Interviewer: The target is an acetyltransferase from Chitinophaga: MENQTKKNIVIIGSSGHAMVAADIISLMPEYHIAGFTDASRPPGTLCRGPLAVLGNENDLPQLLQAHHIRGGFIAIGDNWVRSLVAARIKALLPDFHFINAIHPSAILSPSLTIGSGNMIGANAVINAGTRIGNFTIINTSSCIEHDNILEDYASVAPGTITGGNVNIGAFTAVGIGAVIRHRINIGAHTIIGAGSLVLKDIPDYNTWYGSPAKMMGTRKAGDKYL

The starting binder is a 120-residue nanobody: QVQLVESGGGLVQPGGSLRLSCAASGFKLSFEYMTWVRQAPGKGPEWIAVIVGGSTLYRTDSTKGRFTISRDNAKNTLYLQMTSLKPEDTALYYCAKLTIDYDDELIEYRGPGTQVTVSS

Computed backbone of the complex, before any changes:
């Protein structure tokens, strides 16, 4: 029997990050996952239980019609690569709806402002007045305090903790278990290493590691950070 | 097998122009994420532009307005049109095919590159 109360969606990507996203979305009552896209795996490849690769991104116009898909989620962990895929899909399908994948256990302030295409993981907490852009990743057990700003394509890895009034620039990746003091501005295209203690503002296009975090170098857009 | 072969590099005066070509074989360029990357001596690689289909998805700020990525699907060839060249554009330029959906190296295949040298 077809589920007319649920919207069919597709997950773009079929890596480990996509399995996490699929688990989150499967817990949300408003969506049904039709399957995955992948650039290299053939159609029919099983990814999660009965769910399979349906095709690649070039197939999306046909897949949307064939599976009655209303939108999807880009399950790509690398922030810069996720932006390339988002730009491609917007160009190919201007009306494509990008959903938020929000784990039901996340505790979100009623005053949160949030865009589209975001992932919010299990046990994440996002406090009052915080603004989240588009296509961010706020991963498992992260704590984002009041009046933070996370710009488009920014990510915080599991266990990240911020103080109040922290700003995280576009495309910036904050590593596992990092701690960011209140009132810190972190620029765009910047990498904060795992376990770092950030006590100072950090410019755009930087890499900082340690406790306390110190500058380790500069980077360019698209530089690999793992 | 997949091959990417660049051509069109060389020595050029500041302010000059060059057109780089990347002949692809073993796959169809038209639906792949393709890029030009440059690497100057002693520096890390710099992504110049990324194209998929007829859409340019990314351009680096340092060459914005001077370099244009394009393709000819019938010839299975990627191009980089370079104008207003500066000495800081001196680098090895190579084309690459990207793998977007996988955790491995982002660059799946690259060519050997073609040298561009901008000097008076």
């Amino acid at each position: 029997m077809e589920n007319q109360t649920k919207k069919n969606i597709v997950i773009i990507g079929s890596s480990g990050h996509a399995m996490v996203a699929a688990d989150i979305i499967s817990l949300m009552p408003e969506y049904h996952i039709a399957g995955f896209t992948d650039a290299s795996r053939p159609p029919g490849t099983l990814c999660r239980g009965p769910l399979a690769v349906l095709g690649n991104e070039n197939d999306l116009p046909q897949l949307l019609q064939a599976h009655h898909i209303r939108g999807g989620f880009i399950a790509i962990g690398d922030n810069w690569v996720r932006s390339l895929v988002a730009a491609r899909i917007k160009a190919l399908l201007p009306d494509f709806h990008f959903i938020n994948a929000i784990h039901p256990s996340a505790i979100l302030s009623p005053s949160l402002t949030i865009g589209s295409g975001n992932m919010i993981g299990a046990n994440a907490v996002i406090n009052a007045g915080t603004r989240i852009g588009n296509f961010t990743i706020i991963n498992t057990s992260s704590c984002i305090e009041h009046d933070n700003i996370l710009e488009d394509y920014a990510s915080v890895a599991p266990g990240t903790i911020t103080g109040g009034n922290v700003n995280i620039g576009a495309f910036t990746a904050v590593g596992i278990g990092a701690v960011i003091r209140h009132r810190i501005n972190i620029g765009a295209h910047t990498i904060i290493g795992a376990g770092s203690l950030v006590l100072k503002d950090i410019p755009d296009y930087n890499t900082w590691y340690g406790s306390p975090a110190k500058m380790m170098g500069t980077r360019k857009a698209g530089d690999k950070y793992l | 097998q997949v091959q990417l072969v660049e051509s069109g590099g060389g020595l050029v005066q500041p302010g000059g122009s060059l057109r780089l070509s990347c002949a692809a074989s073993g796959f169809k360029l038209s639906f792949e994420y393709m890029t030009w990357v440059r690497q100057a001596p002693g520096k890390g690689p710099e992504w110049i532009a990324v194209i998929v289909g007829g859409s340019t998805l990314y351009r680096t700020d340092s060459t914005k307005g001077r370099f244009t990525i394009s393709r000819d699907n019938a010839k299975n060839t990627l191009y980089l049109q370079m104008t207003s060249l500066k000495p800081e554009d001196t680098a090895l330029y190579y084309c690459a095919k990207l793998t977007i959906d996988y955790d491995d190296e982002l660059i799946e295949y690259r060519g050997p590159g073609t040298q561009v040298t901008v000097s008076s």

Where do they meet?

Designer: Mainly along a target helix bearing Trp80, Val81, Leu84, Val85, Ala87 and Arg88, flanked by target Glu57, Asn58 and the loop from Lys220 to Lys224. Numbering is sequential in each chain, without an antibody scheme. All structures and outcomes here are computed predictions, with no laboratory measurement behind them.

Interviewer: Call the best design at each point the parent sequence. What does Ile100→Phe do in the binder's CDR3?

Designer: It ranks far lower. Ile100 rests against target Val81 and Val85, whereas the phenylalanine variant cannot be placed reliably. The rigid ring may be too bulky there.

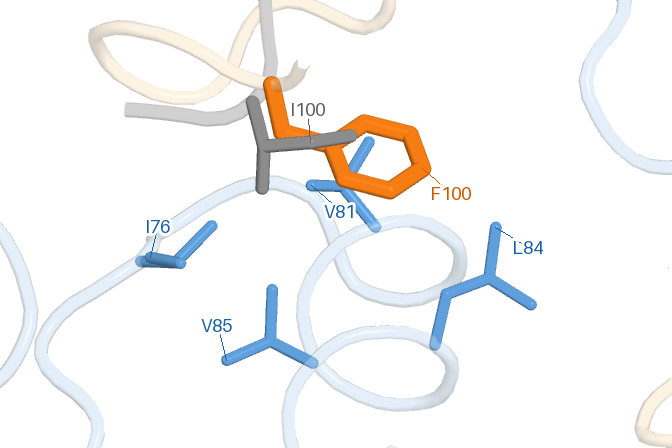
Ile100→Phe, with the old side chain gray, the new one orange, and target Ile76, Val81, Leu84 and Val85 blue. In every panel, a dashed line is a polar contact in that particular model; the discussion ignores those that don't recur across predictions.

Interviewer: And Ile100→Leu?

Designer: That comes out behind in the prediction. Again, the valine contacts give way to an uncertain binding position. Leucine matches isoleucine in size, so branching probably matters in this setting. Ile100 stays.

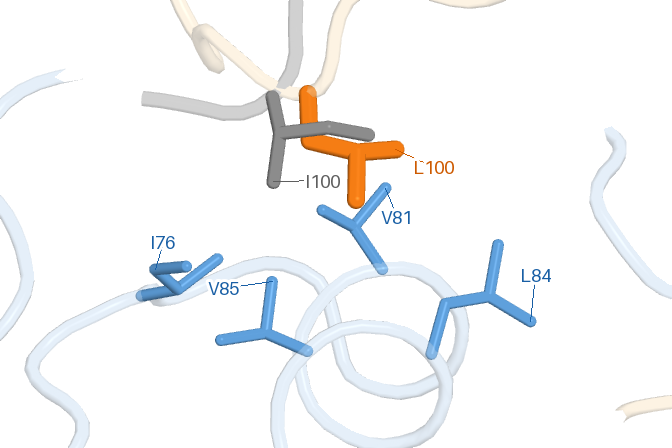
Ile100→Leu beside target Ile76, Val81, Leu84 and Val85.

Interviewer: What about Leu57→Phe/Asp101→Lys, in CDR2 and CDR3?

Designer: The variant ranks about level and is not kept. Phe57 retains leucine's contacts with target Leu84 and Ala87, exchanging Arg88 for Ser83. Asp101 has no stable partner and lysine only grazes target Ser40, which may be why the charge reversal is tolerated.

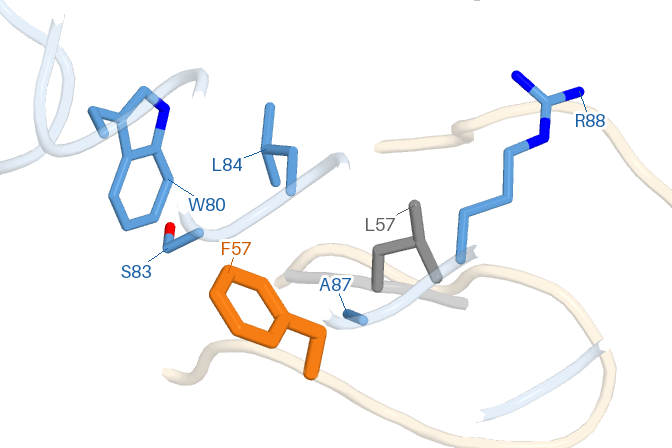
Leu57→Phe with target Ser83, Leu84, Ala87 and Arg88.

Interviewer: How does Tyr33→Glu fare in CDR1?

Designer: It is predicted to bind far more weakly. Tyr33 hydrogen-bonds to target Glu57 and lies against Leu84 and Arg88; with glutamate, no dependable arrangement emerges. Losing the ring and bringing two negative charges together are both plausible costs.

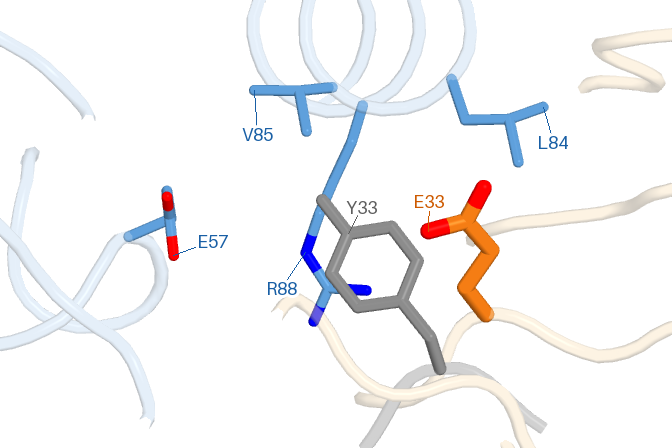
Tyr33→Glu among target Glu57, Leu84, Val85 and Arg88.

Interviewer: And Val50→Met/Leu57→Met, both in CDR2?

Designer: Predicted binding is about the same, so the parent sequence stands. Met50 keeps target Leu84 but loses Trp80, while Met57 keeps only Ala87. Binder Trp47 and Leu106 pick up target Leu84, perhaps compensating.

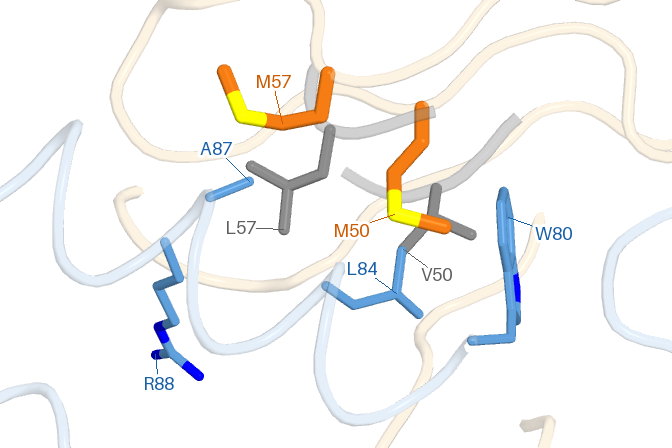
Val50→Met/Leu57→Met with target Trp80, Leu84, Ala87 and Arg88.

Interviewer: What happens with Phe31→Asn in CDR1?

Designer: It ranks far higher and becomes the parent sequence. Phe31 makes a backbone hydrogen bond to target Asn58, whereas Asn31 nestles against that residue. A small polar side chain may suit this polar edge better than an oily ring, though the contacts alone hardly explain so large a gain.

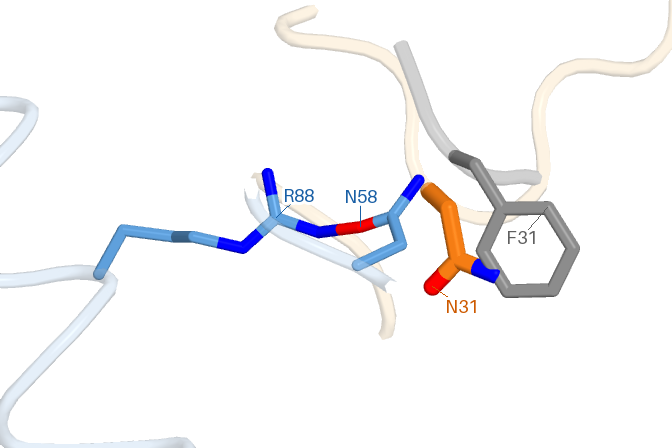
Phe31→Asn near target Asn58 and Arg88.

Interviewer: What about Val52→Ile/Ser55→Ile in CDR2?

Designer: This variant is inferior by the score and is dropped. Both isoleucines reach target Ala87, with position 52 still on Arg88 and position 55 leaving its faint contact with Alа91. But the binder shifts, and its Trp47 and Val50 lose target Trp80. New contacts, including a salt bridge from binder Glu32 to target Arg88, apparently fail to compensate.

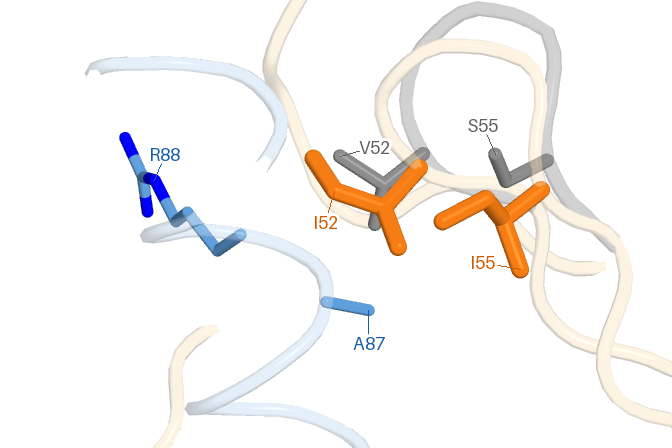
Val52→Ile/Ser55→Ile by target Ala87 and Arg88, with the old binder laid onto the new pose.

Interviewer: And Leu106→Ile in CDR3?

Designer: It is predicted to bind far worse, so leucine remains. Either side chain touches target Trp80 and Val81, although with isoleucine binder Val50 loses Trp80. Branching nearer the backbone might disturb the hydrophobic cluster, but the size of the drop is unexplained.

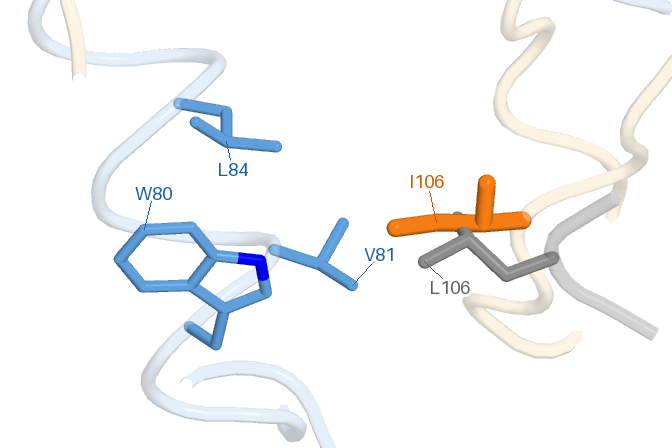
Leu106→Ile against target Trp80, Val81 and Leu84.

Interviewer: How about Asp104→Arg/Glu105→Tyr in the same loop?

Designer: The result is roughly a tie, and neither is adopted. Position 104 goes from no steady contact to brushing target Val81. Glu105 only skims target Lys224, while Tyr105 lies against Trp80, Val81 and Lys224 and hydrogen-bonds to the Gly222 backbone. However, binder Leu106 loses Trp80 and Val81, so one set of contacts may simply displace another.

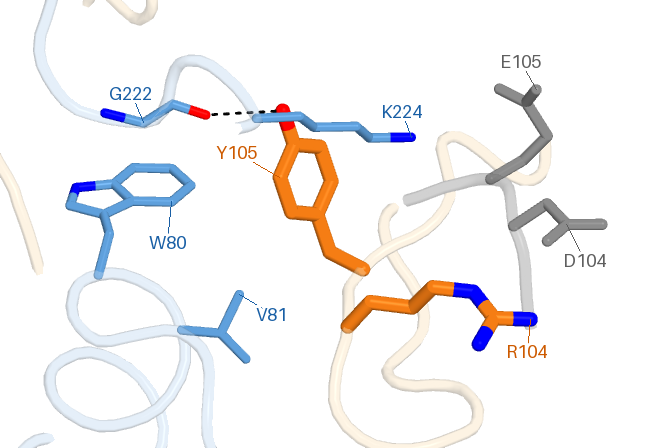
Asp104→Arg/Glu105→Tyr with target Trp80, Val81, Gly222 and Lys224, the old binder overlaid on the new pose.

Interviewer: What does Lys28→Thr/Tyr102→Ser do, in CDR1 and CDR3?

Designer: It comes out ahead in the prediction, and both replacements enter the parent sequence. Unlike the unengaged tyrosine, Ser102 meets target Arg41 and makes a backbone hydrogen bond to Ser40. A smaller residue may let the loops approach. Position 28 has no lasting target contact either way, but the pair's effects cannot be separated.

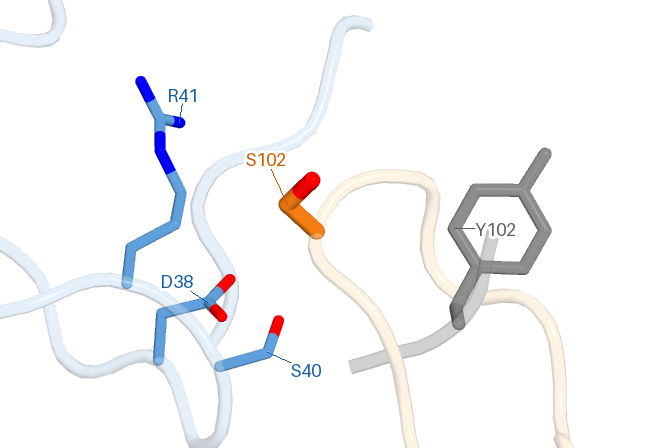
Tyr102→Ser near target Asp38, Ser40 and Arg41, the old binder overlaid on the new pose.

Interviewer: And Val52→Glu/Leu57→Met?

Designer: That ranks lower and is set aside. Glu52 keeps valine's contact with target Arg88 and adds a salt bridge, while Met57 loses target Leu84. A salt bridge need not repay the cost of stripping water from its charges, though either replacement could be responsible.

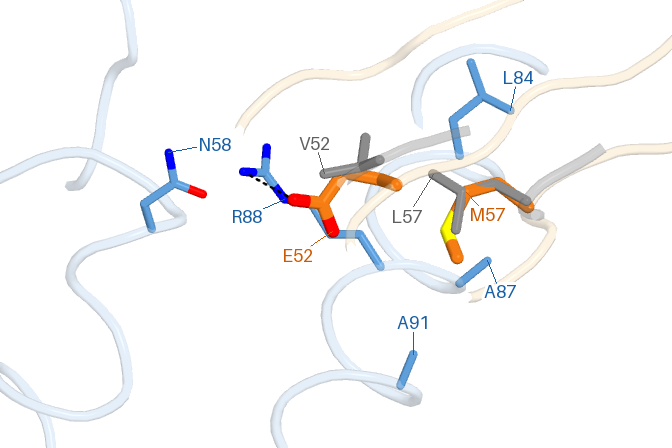
Val52→Glu/Leu57→Met with target Leu84, Ala87 and Arg88.

Interviewer: What about Asp103→His in CDR3?

Designer: The ranking hardly moves, and aspartate stays. Both residues only graze target Ser15, suggesting a peripheral position. Binder Asp104 gains a hydrogen bond to the target's Gly77 backbone without evident benefit.

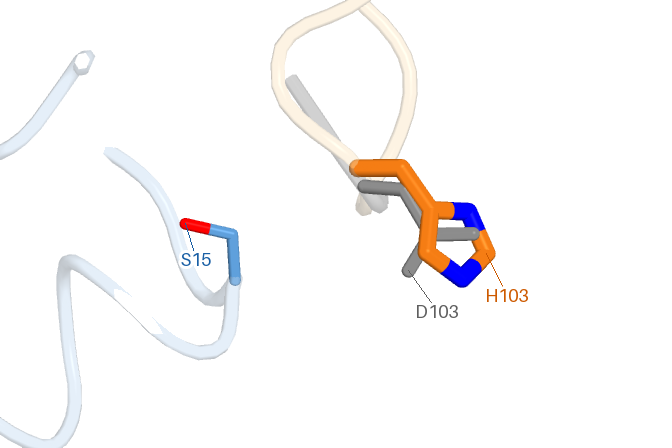
Asp103→His beside target Ser15.

Interviewer: How does Leu57→Phe/Ser102→Ala fare?

Designer: It falls far behind in the prediction. Ala102 keeps target Arg41 but loses the Ser40 bond. Phe57 leaves target Arg88 and reaches Trp80 and Ser83, while binder Val50 loses Trp80 and Leu84. The ring may crowd Val50, yet it is tolerated in the earlier pair, so blame is uncertain. Neither replacement is kept.

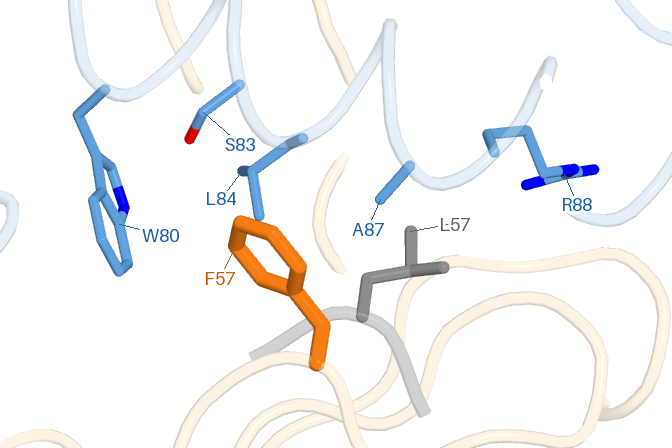
Leu57→Phe along target Trp80, Ser83, Leu84, Ala87 and Arg88.

Interviewer: And Leu57→His/Ile100→Leu?

Designer: This variant is predicted to bind more tightly and becomes the parent sequence. His57 keeps target Leu84 and trades Ala87 and Arg88 for Trp80. Where Ile100 presses on target Val81, Leu100 lightly touches it and neighbours including Ile76 and Val85. Binder Glu32 and Glu46 gain salt bridges to target Arg88 and Lys220, respectively. Since Leu100 alone ranks lower in the starting design, its effect may depend on context, or His57 may outweigh its cost.

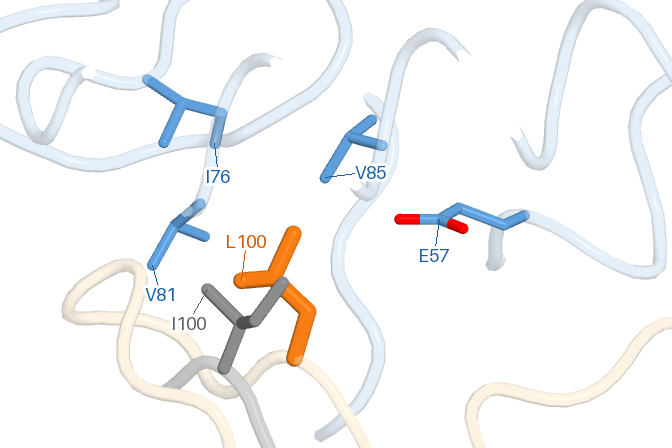
Ile100→Leu among target Glu57, Ile76, Val81 and Val85.

Interviewer: What happens with Tyr33→Trp/Ser102→Thr?

Designer: It ranks far lower. Trp33 stays against the target helix and hydrogen-bonds to the Leu84 backbone, but forfeits tyrosine's bond to target Glu57. Thr102 swaps serine's contact with target Arg41 for glancing ones. Either loss could matter.

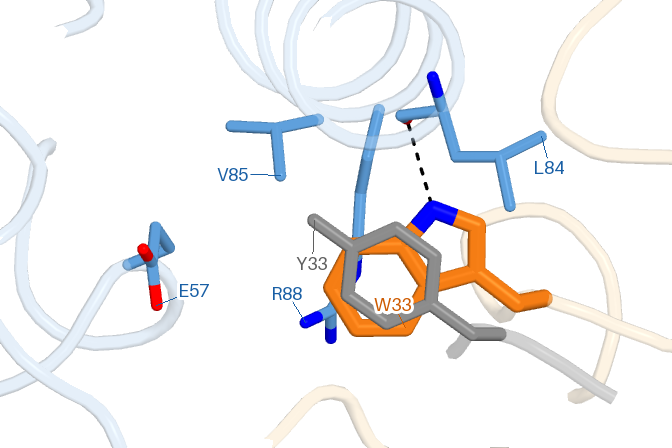
Tyr33→Trp with target Glu57, Leu84, Val85 and Arg88.

Interviewer: Which design ranks highest overall?

Designer: The one carrying Lys28→Thr/Phe31→Asn/Leu57→His/Ile100→Leu/Tyr102→Ser. It ranks far above the start, with a confidently predicted interface: QVQLVESGGGLVQPGGSLRLSCAASGFTLSNEYMTWVRQAPGKGPEWIAVIVGGSTHYRTDSTKGRFTISRDNAKNTLYLQMTSLKPEDTALYYCAKLTLDSDDELIEYRGPGTQVTVSS

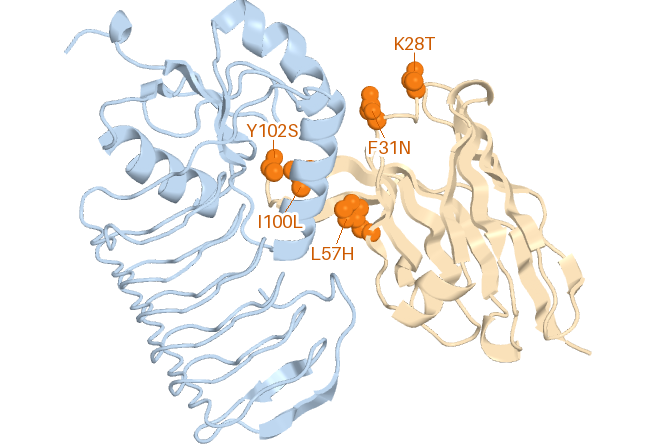
The final complex, target pale blue and binder pale orange, with side chains that differ from the start as orange spheres.

Interviewer: So what does this target want from a binder?

Designer: The predictions favor closely fitted cover over target Trp80, Val81 and Leu84, supplied by binder Trp47, Val50, Val52, His57 and Leu106. They favor tyrosine at binder position 33, with its ring on the helix and a hydrogen bond to target Glu57, and small polar residues at the edges: Asn31 most clearly, and Ser102 in company with Thr28. Around these, binder Glu32, Glu46, Arg59 and Glu105 form salt bridges with target Arg88, Lys220, Asp223 and Lys224, respectively.

They disfavor glutamate at binder position 33, phenylalanine at 100 and isoleucine at 106. Variants that enlarge Val52 or replace Ser102 also rank lower, though each carries a second replacement. Extra contacts bring no predicted gain in the variants that pull Val50 or Leu106 off the target's hydrophobic patch.